The target was a protein from Spiroplasma annotated as containing a tyrosine-specific protein phosphatase domain, and the sequence used may cover just one domain.

Target sequence: MPRKLVIDNLAVGNQFLIPVDIENKVIISDVYFNLLCYDRTAIARKKGYLLWEHKIILKLFDYYNIDNISKITIIAGLKFLNEKVKTETTYLACYDGISQSSALAFIYLVANKVIPLLPFEEAIVYFLTNYYSLMKLNQGIYDFLKQHYPYTTLNELAQAKWKDFHG

Starting design, a 79-residue minibinder: KKIKEEDFNEEEKEELELQKELVRQLFEREENVTFKRALDVLNEVLPKDEKEREKFKEVLKEWFKKEKKKVKKERKKKQ

The target's site combined a largely hydrophobic helical patch (Val31, Tyr32, Asn34, Leu35 and Leu36) with the loop residues Gln15, Phe16, Tyr95 and Asp96 and the strand residues Asn14, Lys25 and Lys55. The binder met it with its first two helices. All structures and outcomes here were computed, and none was tested experimentally.

At each step, a script placed mutations in the best design so far, called the parent sequence.

## Step 1: L18I and L26V

Computed against the parent sequence, L18I with L26V was strongly negative for binding. In the first binder helix, Leu18 had rested against the target's Asn34 and Leu35, and Leu26 against its Phe16. The variant could not be placed reliably on the target. Isoleucine and valine branch close to the backbone, so they may have fitted these sites less well than leucine, though the two effects could not be separated.

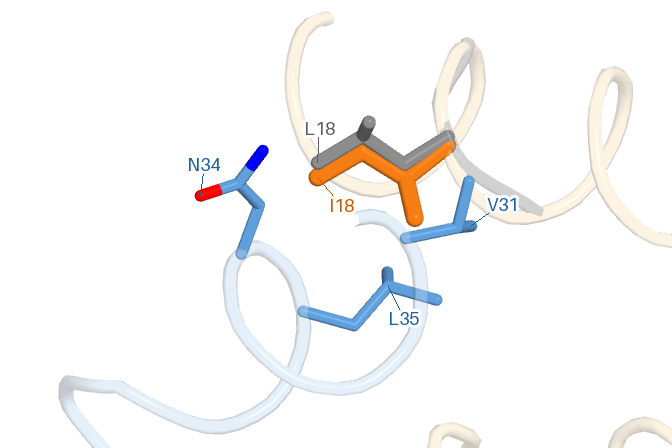
L18I overlaid on the parent's pose near target Val31, Asn34 and Leu35, with the old side chain gray, the new one orange and target residues blue. Throughout, dashed lines are the polar contacts of just the one model drawn; the discussion ignores those that don't recur across predictions.

## Step 2: Q25T, R29D and E44Q

Together, Q25T, R29D and E44Q probably left the binder holding the target far less tightly, and no dependable complex emerged. The binder's Gln25 had hydrogen-bonded to target Gln15, its Arg29 had lain against Asn14, Phe16, Tyr95 and Asp96, and its Glu44 had formed salt bridges with Lys25 and Lys55. Threonine shortened the reach, aspartate risked repelling Asp96, and glutamine removed the charge that paired with the lysines. Any of these could have contributed.

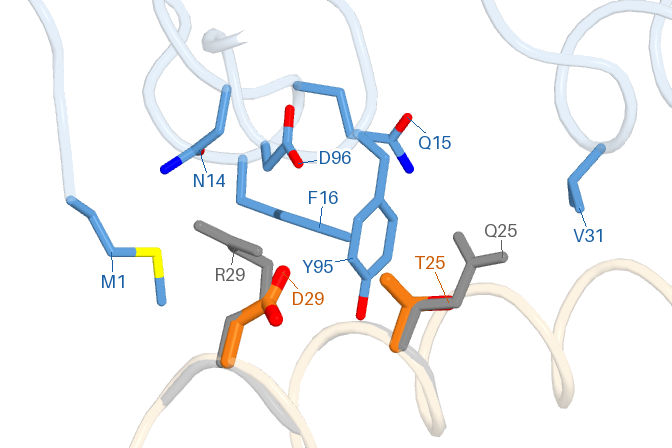
R29D and Q25T overlaid on the parent's pose near target Gln15, Phe16, Tyr95 and Asp96.

## Step 3: L18V and K48Q

Scoring placed L18V with K48Q far below the parent sequence in predicted binding, with the binder's position uncertain. The binder's Lys48, in a loop, had only grazed target Asp39 and Thr41. Valine may have been too short to replace Leu18 against target Asn34 and Leu35, but the lost lysine charge could also have mattered.

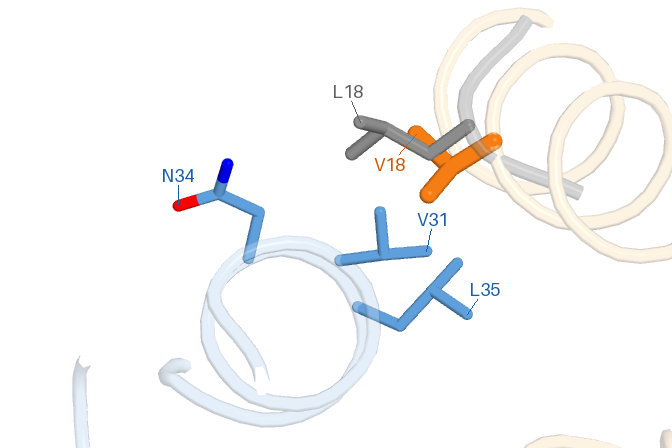
L18V beside target Val31, Asn34 and Leu35.

## Step 4: R29F, E44Q and V45I

The binder carrying R29F, E44Q and V45I was predicted to underperform the parent sequence badly. Its Val45, in the second helix, had sat against target Tyr32, Leu35 and Leu36. Without a trustworthy pose, the new contacts were unknown. The variant again lacked the charge facing the target's lysines, and it put a rigid ring in place of flexible Arg29, but no single cause could be identified.

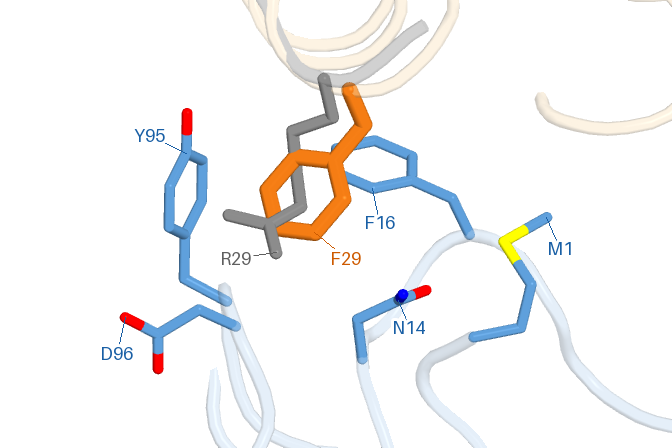
R29F beside target Asn14, Phe16, Tyr95 and Asp96.

## Step 5: L22F

Introduced alone, L22F was a major setback for predicted binding. The binder's Leu22 had nestled against target Val31 and Tyr32, and with phenylalanine there the complex was no longer convincingly modelled. Both side chains are hydrophobic, so the likely problem was a ring too bulky for the space.

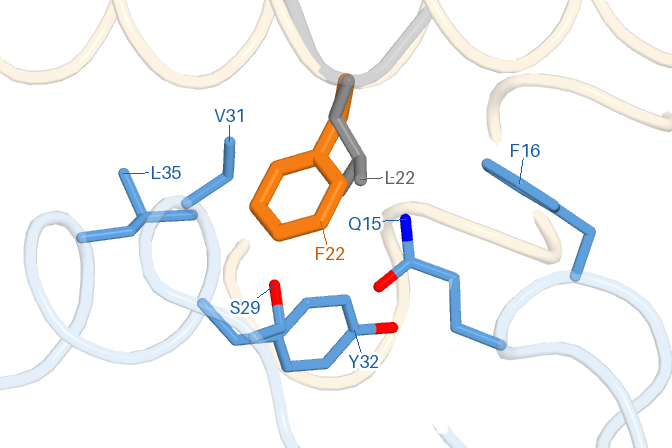
L22F among target Phe16, Val31, Tyr32 and Leu35.

## Step 6: E15R

Compared with the parent sequence, E15R was computed to be essentially flat for binding. Glutamate and arginine at this first-helix position both merely brushed target Leu35, although the binder's Gln19 gained contact with that leucine. Such a peripheral position apparently tolerated a charge reversal. The starting design remained the parent.

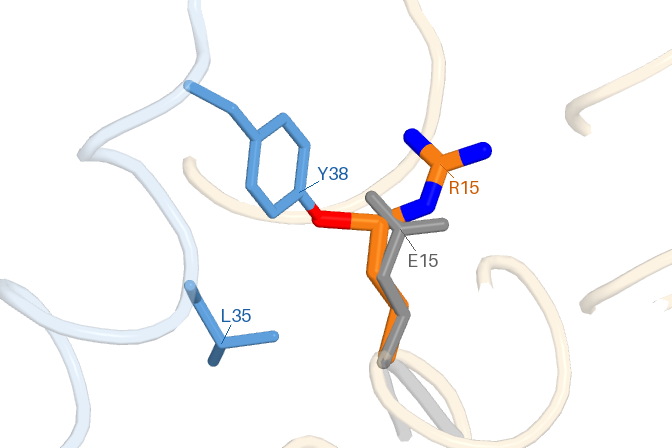
E15R near target Leu35 and Tyr38.

## Step 7: V45L

V45L probably made the binder grip the target more tightly. The binder's Leu45 touched the same target residues as valine had, Tyr32, Leu35 and Leu36, but its extra carbon and longer reach may have filled the hydrophobic patch more fully. Nearby, the binder's Gln19 settled against target Leu35 and its Glu44 against Lys55. V45L was carried forward.

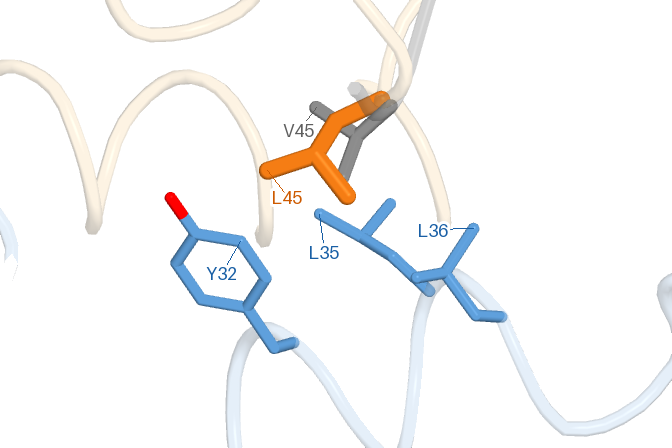
V45L against target Tyr32, Leu35 and Leu36.

## Step 8: R29Y, V41W and K48L

In predicted binding, R29Y with V41W and K48L scored far beneath the new parent sequence, and no reliable pose was found. In that parent, the binder's Arg29 and Val41 both touched target Phe16, while its Lys48 formed a salt bridge with Asp39. Two large rings may have crowded Phe16, and leucine could not supply the charge pair.

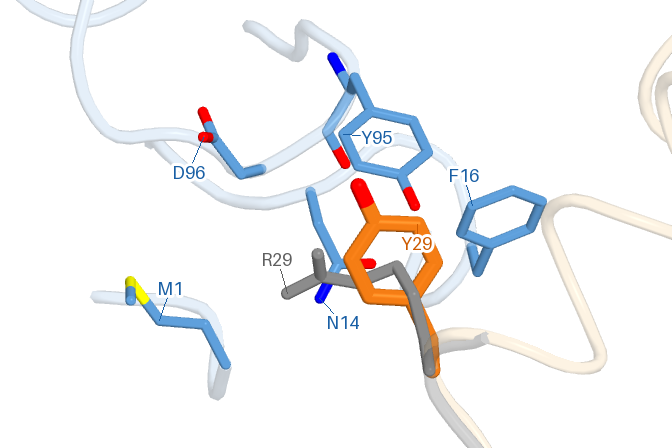
R29Y overlaid on the parent's pose near target Asn14, Phe16, Tyr95 and Asp96.

## Step 9: E15R

The binder carrying E15R, this time alongside Leu45, roughly matched the parent sequence in modelled binding. Both the old glutamate and the new arginine lay against target Leu35. Each has a nonpolar stem that can cover a leucine, which may explain why they were interchangeable here. The mutation was not kept.

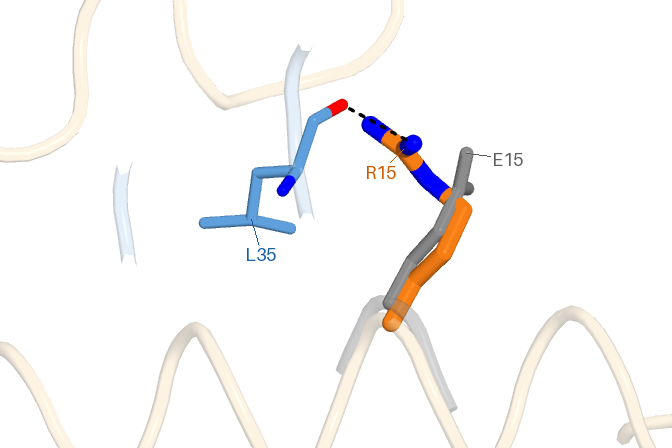
E15R beside target Leu35.

## Step 10: E15R and E21K

Introduced together, E15R and E21K improved predicted binding. The binder's Arg15 now hydrogen-bonded to the backbone of target Leu35 as well as resting on that residue. In the same helix, Lys21 lay against target Val31, which glutamate had scarcely reached. The hydrogen bond from binder Gln25 to target Gln15 was lost.

Since E15R alone had been neutral, the gain seemed to need E21K, either for its own contact or in cooperation with the arginine. Both mutations were carried forward.

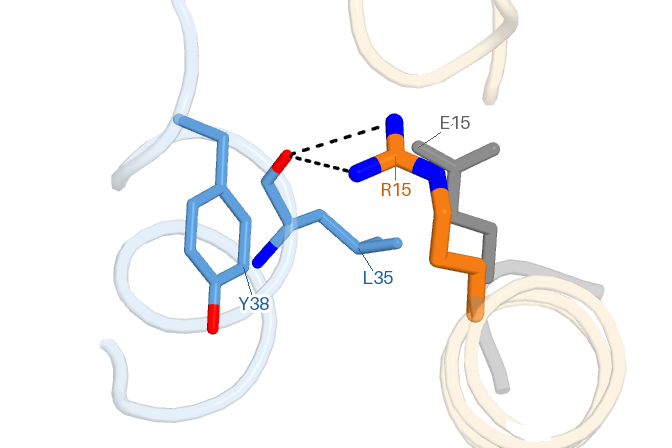
E15R near target Leu35 and Tyr38.

## Step 11: Q25Y and R29W

Set against this parent sequence, Q25Y with R29W was computed as negative for binding. The binder's Tyr25 kept the glutamine's contacts with target Phe16 and Tyr95. Its Trp29 kept those of the arginine, reached target Met1 and hydrogen-bonded to Tyr95. These contacts did not explain the decline, a reminder that touching more of the target need not mean a better fit.

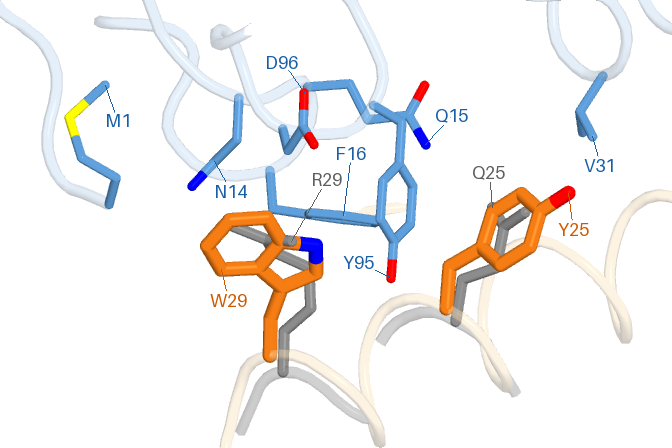
R29W and Q25Y near target Met1, Phe16, Tyr95 and Asp96.

## Step 12: E28V, R29Y and E44F

E28V, R29Y and E44F probably weakened binding greatly, and the variant had no well-defined place on the target. The binder's Glu28 had hydrogen-bonded to target Tyr95, and its Glu44 had paired with Lys25 and Lys55. Neither valine nor phenylalanine can make those interactions. Their loss was a plausible cause, as was the ring replacing Arg29.

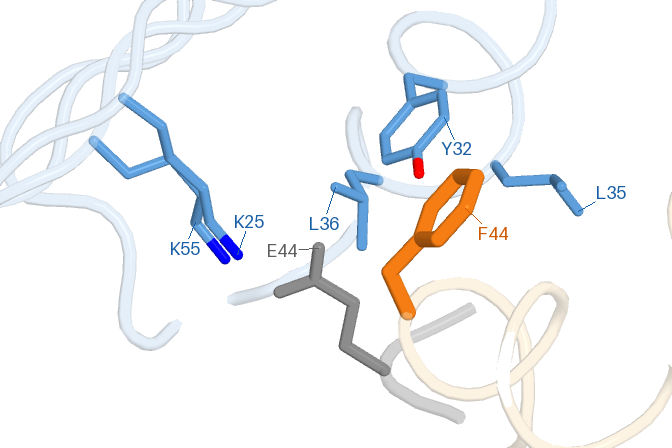
E44F overlaid on the parent's pose near target Lys25, Tyr32 and Lys55.

## Step 13: K48F

Scoring put K48F far below the parent sequence for expected binding, again without a credible pose. Phenylalanine could not reproduce the salt bridge from the binder's Lys48 to target Asp39. This single mutation suggested that the loop position needed a flexible, positive side chain, consistent with the poor results of the variants containing glutamine or leucine there.

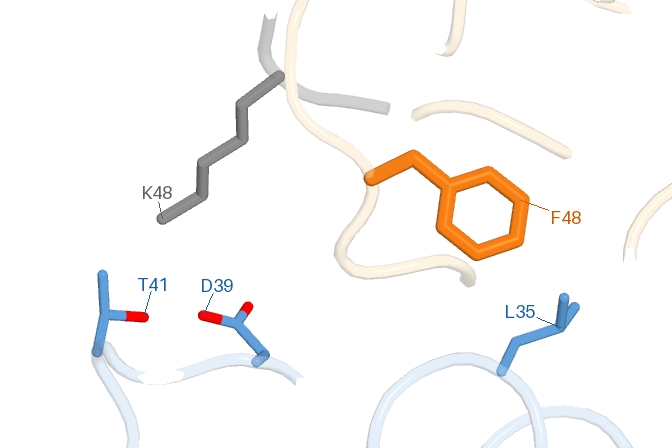
K48F overlaid on the parent's pose near target Leu35, Asp39 and Thr41.

## Step 14: K21L and R29M

With K21L and R29M, the binder was predicted to perform about as well as the parent sequence. Its Leu21 covered target Val31 as lysine had. Its Met29 retained Phe16, Tyr95 and Asp96 but lost Asn14, while binder Gln25 regained its hydrogen bond to target Gln15. Unless opposing effects cancelled, nonpolar reach seemed to matter more than charge at these positions. The parent stayed unchanged.

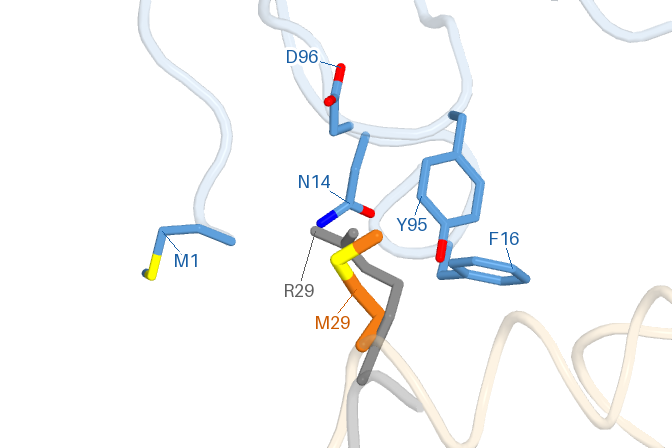
R29M beside target Phe16, Tyr95 and Asp96.

## Step 15: R15K and L45I

The pair R15K and L45I proved a large setback for computed binding. The binder's Lys15 still touched target Leu35 but lacked arginine's hydrogen bond to its backbone, and Ile45 met the same residues as leucine had. Elsewhere, binder Gln19 lost target Leu35 and binder Leu22 lost Phe16, while binder Leu18 and Glu44 gained packing against Val31 and Lys25, respectively. The missing bond, isoleucine's different branching, or both may have unsettled the fit.

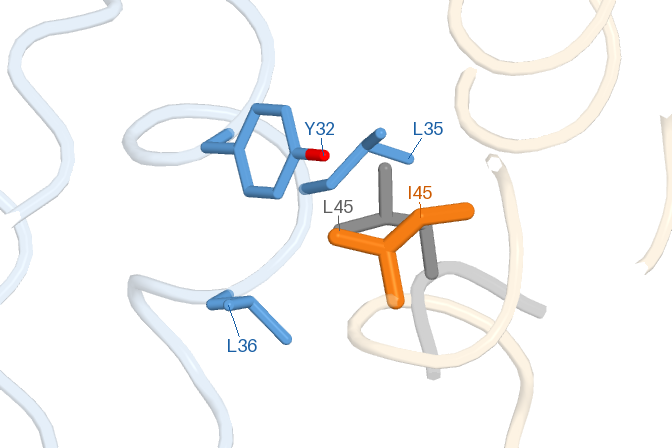
L45I against target Tyr32, Leu35 and Leu36.

## Step 16: E6K, Q19Y and E58Q

Computed against the parent sequence, E6K with Q19Y and E58Q was positive for binding. In the first binder helix, Tyr19 replaced glutamine against target Leu35, offering a broader nonpolar face. Binder Leu18 gained target Val31 and binder Gln25 recovered its hydrogen bond to Gln15, while Arg29 lost Asn14.

Binder positions 6, in a loop, and 58, in the third helix, made no consistent target contact before or after. Q19Y was therefore the most direct explanation, but it was not isolated, and the other mutations also made the binder more positive. All three were kept.

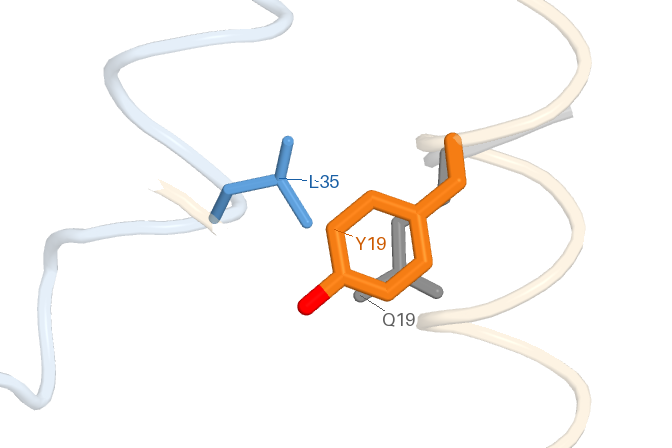
Q19Y beside target Leu35.

## The resulting design

The step 16 variant was the best overall, combining E6K, E15R, Q19Y, E21K, V45L and E58Q. Its interface was modelled with confidence, and its predicted binding was far better than that of the starting design.

Final sequence: KKIKEKDFNEEEKERLELYKKLVRQLFEREENVTFKRALDVLNELLPKDEKEREKFKQVLKEWFKKEKKKVKKERKKKQ

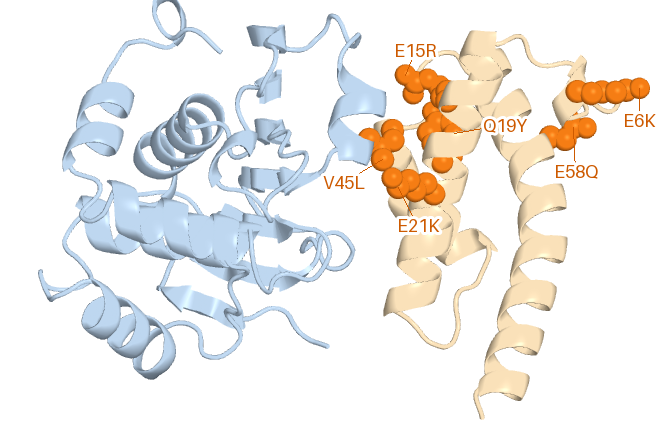
The final complex, with the target pale blue, the binder pale orange and side chains that differ from the start as orange spheres.

## What the target wanted

The predictions favored close hydrophobic coverage of the target's helical patch and Phe16. Leucine at binder positions 22 and 45 had the clearest support, with Leu18, Leu26 and Val41 completing the core. Around it, they favored Arg15 and Tyr19 against target Leu35, lysine or leucine at position 21 against Val31, and a long, flexible arginine or methionine at position 29.

They also favored keeping the polar partners: binder Lys48 for target Asp39 and, on evidence from combined mutations only, Glu44 for Lys25 and Lys55, Gln25 for Gln15, and Glu28 for Tyr95. Binder Arg37, hydrogen-bonded to the backbone of Phe16, was never varied.

The clearest substitutions to avoid were phenylalanine at binder positions 22 and 48. Less certainly, the predictions disfavored aromatic rings or aspartate at position 29, loss of the charge at position 44, and isoleucine or valine in place of the core leucines.